# Antibody Mutations at the Surface of a NifU Family Protein

The target was a NifU family protein from Chloroflexota, possibly a single domain of it, and the binder was an antibody Fv.

Target sequence: MLMVTGNPIPKREMSKIPETATPPERMKALIETLNAYIAHYHGGSVEMVSFDGERLEVSLGGACEGCSLSEMTLQGWIKGTVQPFFPDLKEVVSAK

Starting design: VH: EVKLQESGGGLVQPGGSLKLSCATSGFTFELAWLYWVRQTPEKRLEWVAYIFPFPNFPYYPDTVKGRFTISRDNAKNTLYLQMSRLKSEDTAMYYCARFDFAEMALYWGQGTTVTVSS VL: DIVLTQSPSSLSASLGDTITITCHASQNIGELLSWYQQKPGNIPKLLIYKISNLETGVPSRFSGSGSGTGFTLTISSLQPEDIATYYCQQSLSPPLTFGGGTKLEIK

The site was largely helical, with aromatic residues such as Y37, W77 and F85, and was bordered by loops around K11 and S70. Heavy- and light-chain residues carry the prefixes H: and L:, and target residues carry none. Numbering is sequential along each chain and follows no antibody scheme.

All structures were predicted, and all outcomes were computed from their interfaces rather than measured. A script made each mutant from the best design so far, called the working design.

## 1. H:W33→L and H:F57→Y

H:W33, in CDR-H1, lay against L34, Y37, W77 and T81, while H:F57, in CDR-H2, rested on F85. The calculation disfavored the mutant. Tyrosine kept the F85 contact, but leucine only grazed Y37 and the pose shifted. Leucine was probably too small to span the surface that tryptophan had covered.

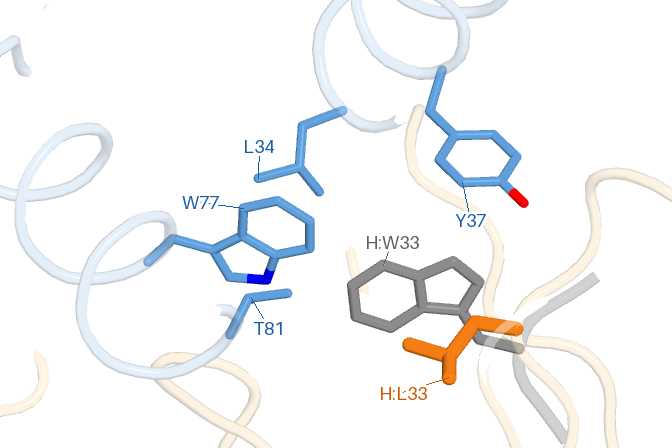
H:W33→L near L34, Y37, W77 and T81, with the old side chain gray, the new one orange and target residues blue. The close-ups each come from a single predicted structure, whose polar contacts are dashed; a bond that most other predictions lack is treated as absent in the text.

## 2. H:L31→E, H:P55→G and L:P95→Q

H:L31 touched K11 and made a backbone hydrogen bond to Y37; neither proline had a steady target contact. This mutant was favored and became the working design. In a shifted pose, glutamate kept the Y37 bond, met P8 and I9, and hydrogen-bonded to the I9 backbone. H:G55 made no steady contact, and L:Q95 brushed G80 and P84. A polar side chain plausibly suited the loop's available backbone, although the three mutations were not separated.

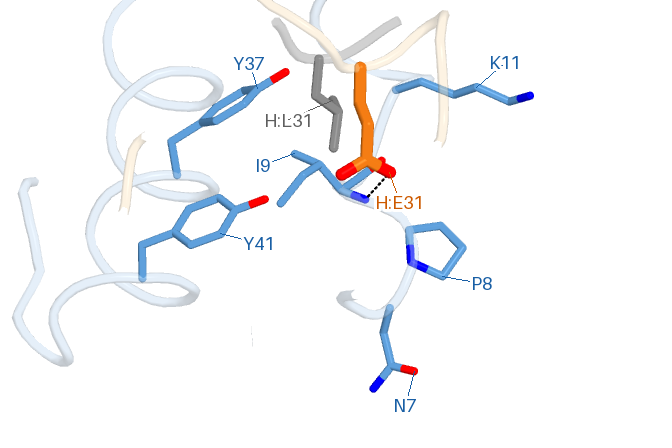
H:L31→E beside N7, P8, I9, K11, Y37 and Y41.

## 3. H:F54→V and H:F57→L

These CDR-H2 rings contacted the target at separate places, H:F54 at K11 and M14, and H:F57 at F85. The calculation was indifferent, so the working design stayed. Leucine still reached F85, valine skimmed E13, M14 and S15, and a salt bridge from H:E30 to K11 disappeared. Neither ring seemed essential here.

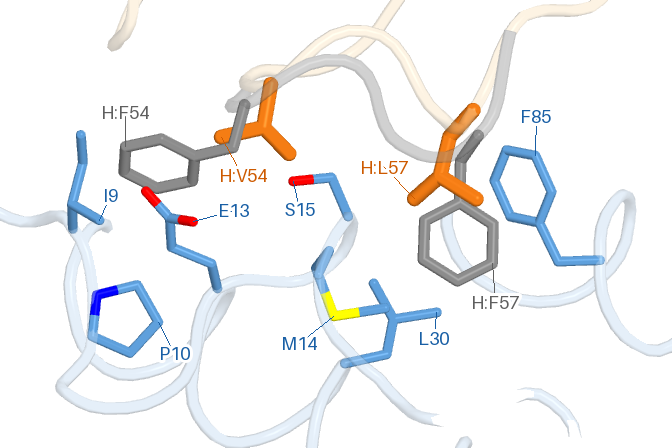
H:F54→V and H:F57→L with I9, P10, E13, M14, S15, L30 and F85.

## 4. H:E31→G and H:F57→L

H:E31 engaged P8, I9 and Y37, and H:F57 leaned on F85. The pair was disfavored. The pose moved, leaving glycine with a backbone bond to Y41, leucine against M14, and H:W33 away from L34 and T81. Since mutant 3 had tolerated the same leucine, losing the glutamate's hold on the loop was the likelier cause.

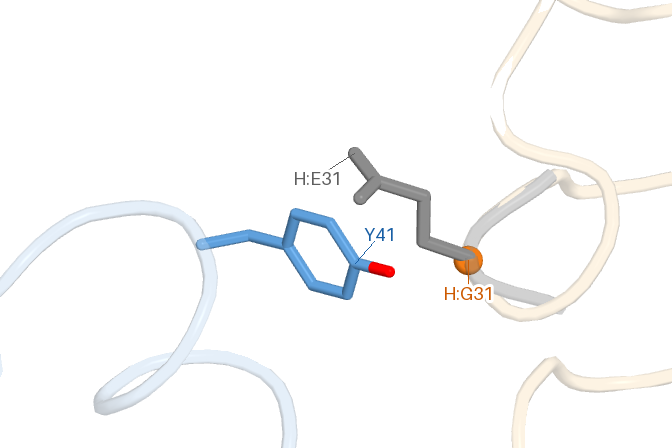
H:E31→G near Y41, with the old binder laid onto the new pose.

## 5. H:Y50→Q and H:F101→N

H:Y50 only brushed P84, whereas H:F101, in CDR-H3, sat against Y37, Y41 and W77 and bonded to H42 through its backbone. The calculation found little difference, and neither mutation was kept. Glutamine had no steady contact. Asparagine lost W77 but retained both tyrosines and the H42 bond, which needs no particular side chain. New contacts from H:F54 to L30, T33 and L34 may have compensated.

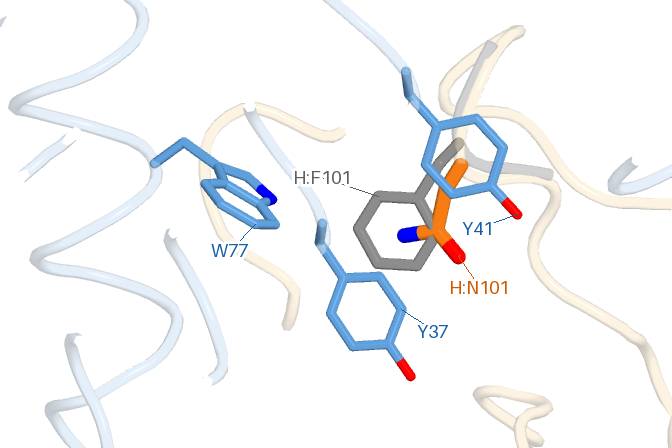
H:F101→N among Y37, Y41 and W77.

## 6. H:D100→I and L:S93→N

H:D100 had no steady target contact, and L:S93, in CDR-L3, barely reached G80. The mutant came out level with the working design, which was retained. Isoleucine found no partner either, while asparagine settled against G80. Elsewhere, H:N56 gained hydrogen bonds to the backbone of S15 and I17, but H:F54 left K11. Added contacts evidently did not guarantee a gain.

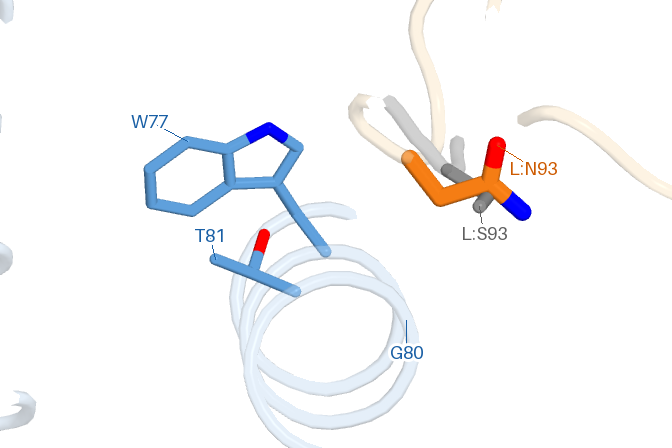
L:S93→N beside W77, G80 and T81.

## 7. H:F54→L and H:F101→M

H:F54 lay on K11 and M14, and H:F101 on Y37, Y41 and W77. Again the calculation had no preference, and the working design stood. Leucine merely grazed S15, but methionine preserved the ring's contacts and the backbone bond to H42. A flexible hydrophobic chain could apparently fit this aromatic cluster.

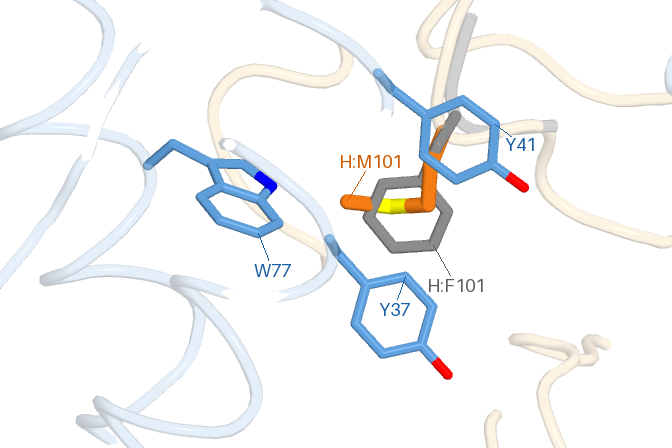
H:F101→M against Y37, Y41 and W77.

## 8. H:F57→Y and L:L92→F

H:F57 contacted F85, and L:L92, in CDR-L3, covered T73 and G76. The calculation favored this pair, and both were carried forward. Tyrosine stayed on F85, while phenylalanine kept the leucine's partners and added M72. Glycine leaves room on a helix surface, so a broad ring over G76 was a plausible source of the gain, though it was not tested alone.

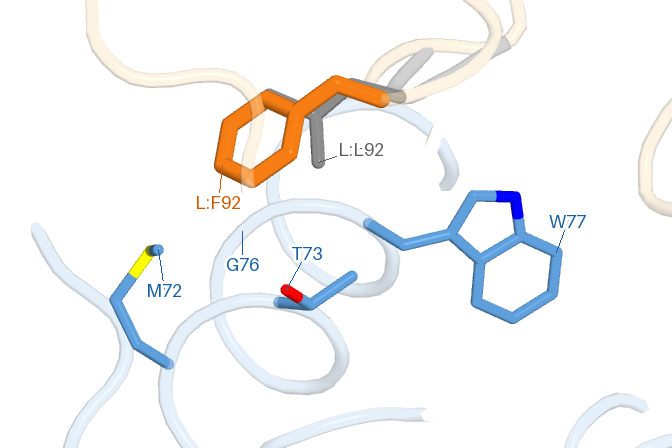
L:L92→F over M72, T73, G76 and W77.

## 9. H:F101→M and L:L32→N

H:F101 occupied the cluster of Y37, Y41 and W77, and L:L32, in CDR-L1, pressed on L69 and T73. This mutant was strongly disfavored. Asparagine hydrogen-bonded to T73 but lost L69, the pose shifted, and methionine retained only W77. Methionine had been tolerated in mutant 7, so suspicion fell on placing a polar amide where leucine had met a hydrophobic partner.

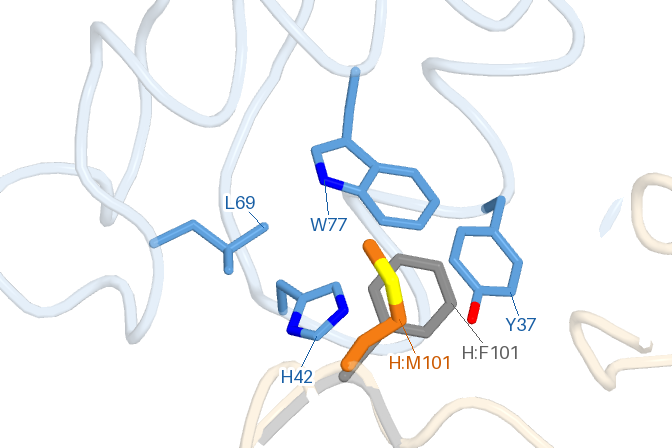
H:F101→M with Y37, H42, L69 and W77, the old binder laid onto the new pose.

## 10. H:E30→S and H:P58→T

By this stage H:E30 had no steady target contact, and H:P58 only skimmed F85. Favored by the calculation, the mutant became the new working design. Serine lightly touched K11, and threonine remained at the edge of F85. These faint contacts did not explain the gain.

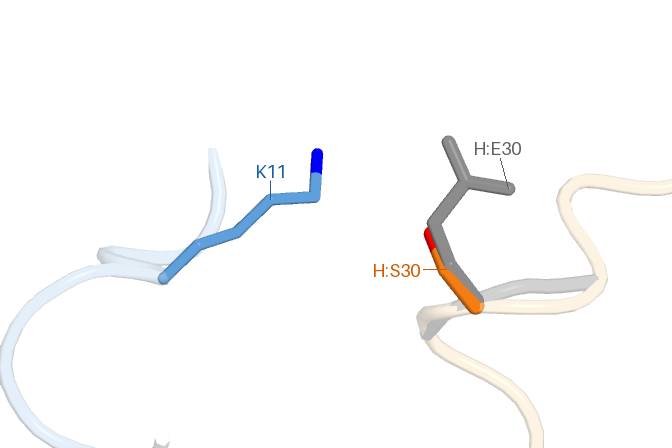
H:E30→S near K11.

## 11. L:G30→P and L:S93→D

L:G30 grazed M72 and T73, and L:S93 grazed G80. The calculation disfavored the replacements. Proline settled on M72 and aspartate on G80, but H:W33 lost T81, and a hydrogen bond from L:K50 to H42 broke. Proline may have constrained CDR-L1, or aspartate may have lacked a partner for its charge.

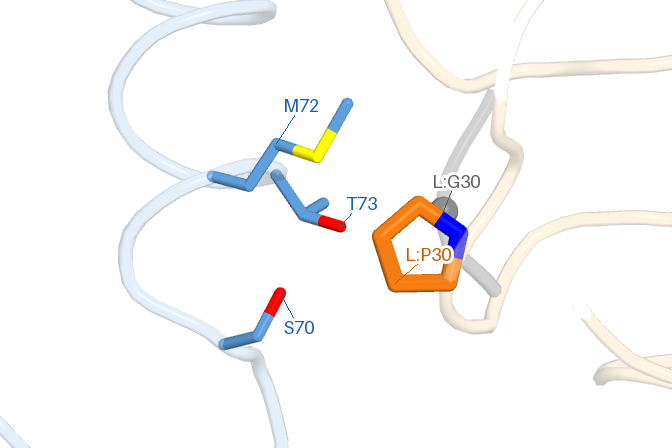
L:G30→P beside S70, M72 and T73.

## 12. L:G30→S, L:L32→A and L:S93→T

L:L32 lay firmly on L69 and T73, while L:G30 lightly touched M72 and T73, and L:S93 brushed G80. The triple mutant was disfavored. Serine hydrogen-bonded to S70 and threonine met G76, but alanine lost L69 and scarcely reached T73. As in mutant 9, a new hydrogen bond seemed a poor exchange for the leucine's packing.

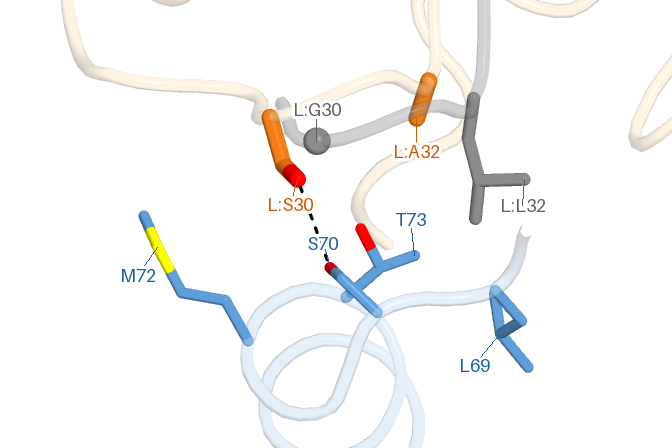
L:G30→S and L:L32→A with L69, S70, M72 and T73.

## 13. H:W33→I and L:L32→A

H:W33 spanned L34, Y37, W77 and T81, and L:L32 covered L69 and T73. The calculation disfavored shrinking them together. Isoleucine held Y37 and W77 but gave up L34 and T81, and alanine again barely met T73. Reduced hydrophobic coverage was the likely cost, consistent with mutants 1 and 12.

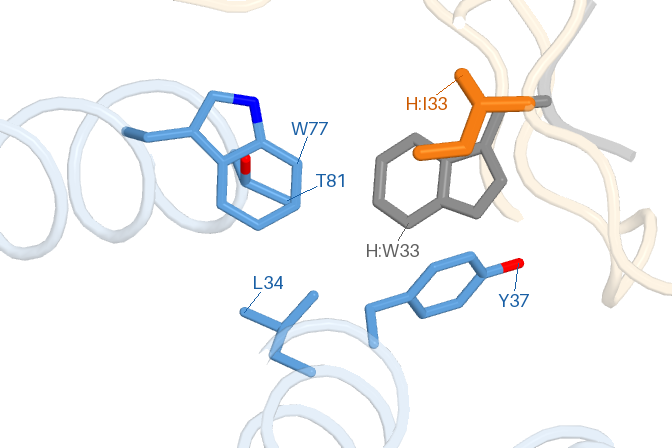
H:W33→I facing L34, Y37, W77 and T81.

## 14. H:F54→L, L:K50→V and L:S93→T

H:F54 rested on M14, L:K50 in CDR-L2 hydrogen-bonded to H42, and L:S93 skimmed G80. This combination was strongly disfavored. In a shifted pose, leucine brushed K11 and R12, valine brushed S68, and threonine met G76. Valine's side chain could not replace the H42 bond. With H:F54→L tolerated earlier, the lysine's loss was a reasonable suspect, although L:S93→T may have contributed.

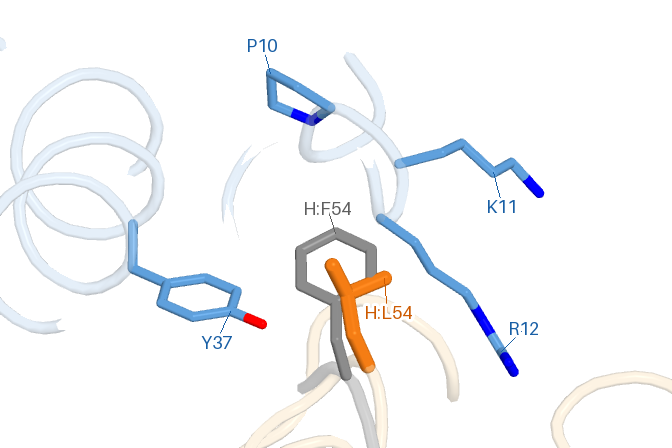
H:F54→L near P10, K11, R12 and Y37, with the old binder laid onto the new pose.

## 15. H:Y57→V, L:N28→D and L:E31→K

H:Y57 touched F85 and L:N28 touched M72. L:E31 lay against L69 and S70, hydrogen-bonding to T73 and to both the side chain and backbone of S70. The calculation strongly disfavored the mutant. Valine and aspartate kept their predecessors' partners, but lysine made no steady contact. The likeliest cause was the lost carboxylate, which could accept hydrogen bonds from hydroxyls and a backbone amide as lysine could not.

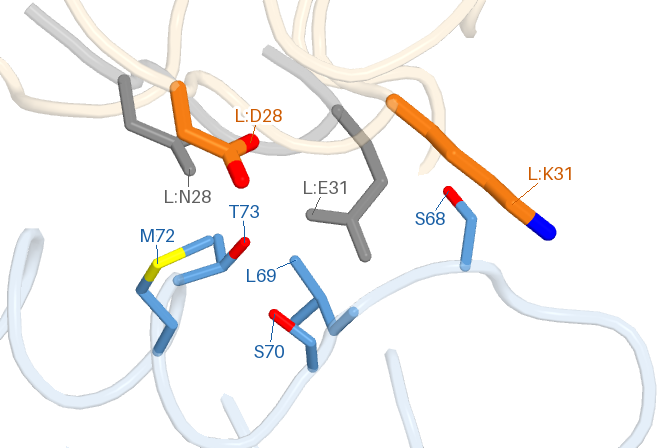
L:E31→K and L:N28→D beside S68, L69, S70, M72 and T73.

## 16. H:Y50→F and H:P53→M

In CDR-H2, H:Y50 grazed G80 and P84, and H:P53 sat against Y37. This pair was disfavored. Phenylalanine brushed F85, and methionine added I9 and T33 to the Y37 contact. However, neighboring H:F52 traded T81 and F85 for L34, and the L:K50 bond to H42 vanished. Removing proline may have disturbed the loop that positioned H:F52.

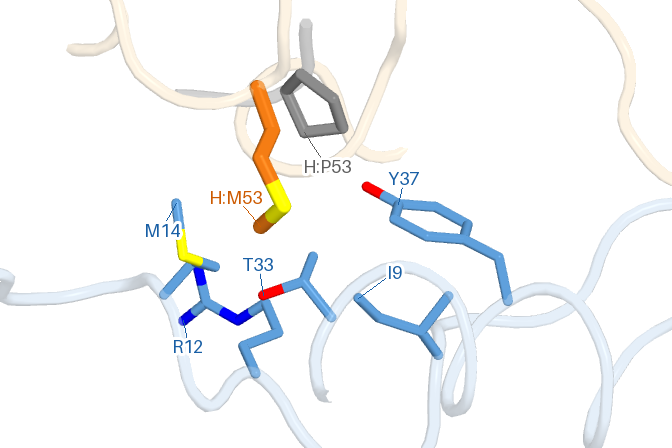
H:P53→M among I9, R12, M14, T33 and Y37.

## 17. H:G26→E, L:S91→Q and L:S93→D

H:G26 had no steady target contact, while L:S91 barely met W77 and L:S93 barely met G80. The calculation disfavored the set. The replacements touched much the same surface, but L:K50 lost its bond to H42 and L:Q95 lost one to the G80 backbone. Any harm was probably indirect.

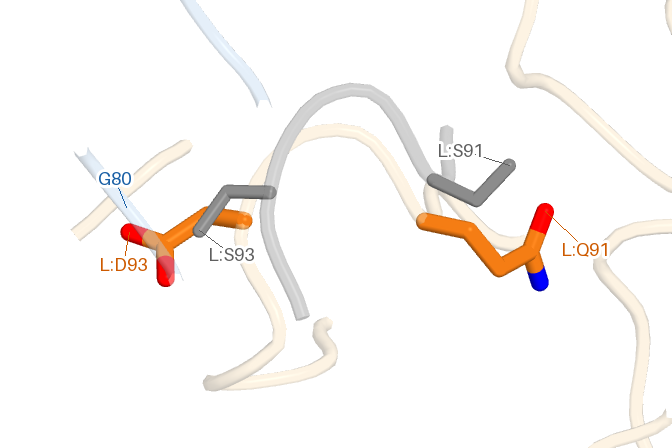
L:S91→Q and L:S93→D near G80.

## 18. H:G26→R, H:Y50→R and H:Y59→F

H:G26 lacked a steady partner, H:Y50 skimmed G80 and P84, and H:Y59 rested on P84. The mutant was disfavored. The arginines added no contacts, while phenylalanine kept P84 and gained F85. The L:K50 bond to H42 disappeared again, but the local contacts offered no clear explanation.

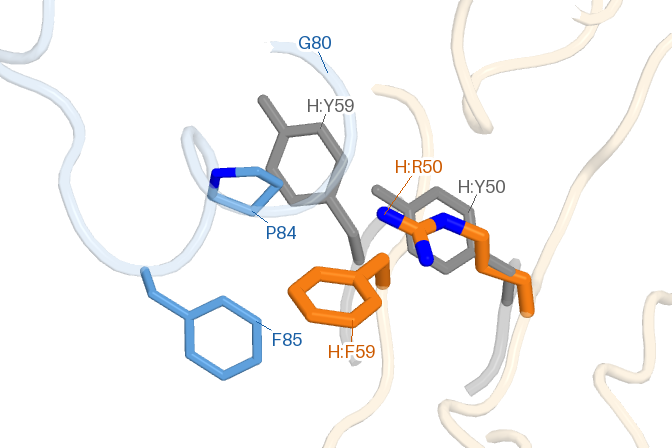
H:Y59→F and H:Y50→R beside G80, P84 and F85.

## The resulting design

Mutant 10 was the best overall. The calculation strongly favored it over the starting design, and its interface was predicted with confidence. It carried H:E30→S, H:L31→E, H:P55→G, H:F57→Y, H:P58→T, L:L92→F and L:P95→Q.

Final design: VH: EVKLQESGGGLVQPGGSLKLSCATSGFTFSEAWLYWVRQTPEKRLEWVAYIFPFGNYTYYPDTVKGRFTISRDNAKNTLYLQMSRLKSEDTAMYYCARFDFAEMALYWGQGTTVTVSS VL: DIVLTQSPSSLSASLGDTITITCHASQNIGELLSWYQQKPGNIPKLLIYKISNLETGVPSRFSGSGSGTGFTLTISSLQPEDIATYYCQQSFSPQLTFGGGTKLEIK

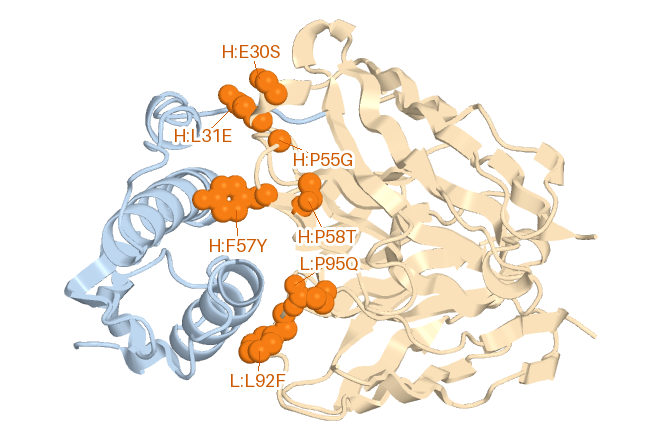
The final complex, with the target pale blue, the binder pale orange and side chains that differ from the start shown as orange spheres.

## What this target wants from a binder

The predictions favored broad hydrophobic coverage of the helices: tryptophan at H:33 across L34, Y37, W77 and T81, leucine at L:32 against L69 and T73, and phenylalanine at L:92 over M72, T73 and G76. H:F52 extended this coverage to L30, T81 and F85.

Around that core, they favored well-matched polar groups. L:E31 accepted hydrogen bonds from S70 and T73, H:E31 formed a salt bridge with K11 in the final model, and L:K50 bonded to H42. H:54, H:57 and H:101 tolerated some smaller or nonaromatic side chains.

The predictions argued against shrinking H:W33 or L:L32, making L:32 polar, and replacing L:K50 or either glutamate at position 31. Extra contacts were also a poor bargain when established ones were lost elsewhere. Because every mutant combined several mutations, these preferences remain inferences about predicted binding.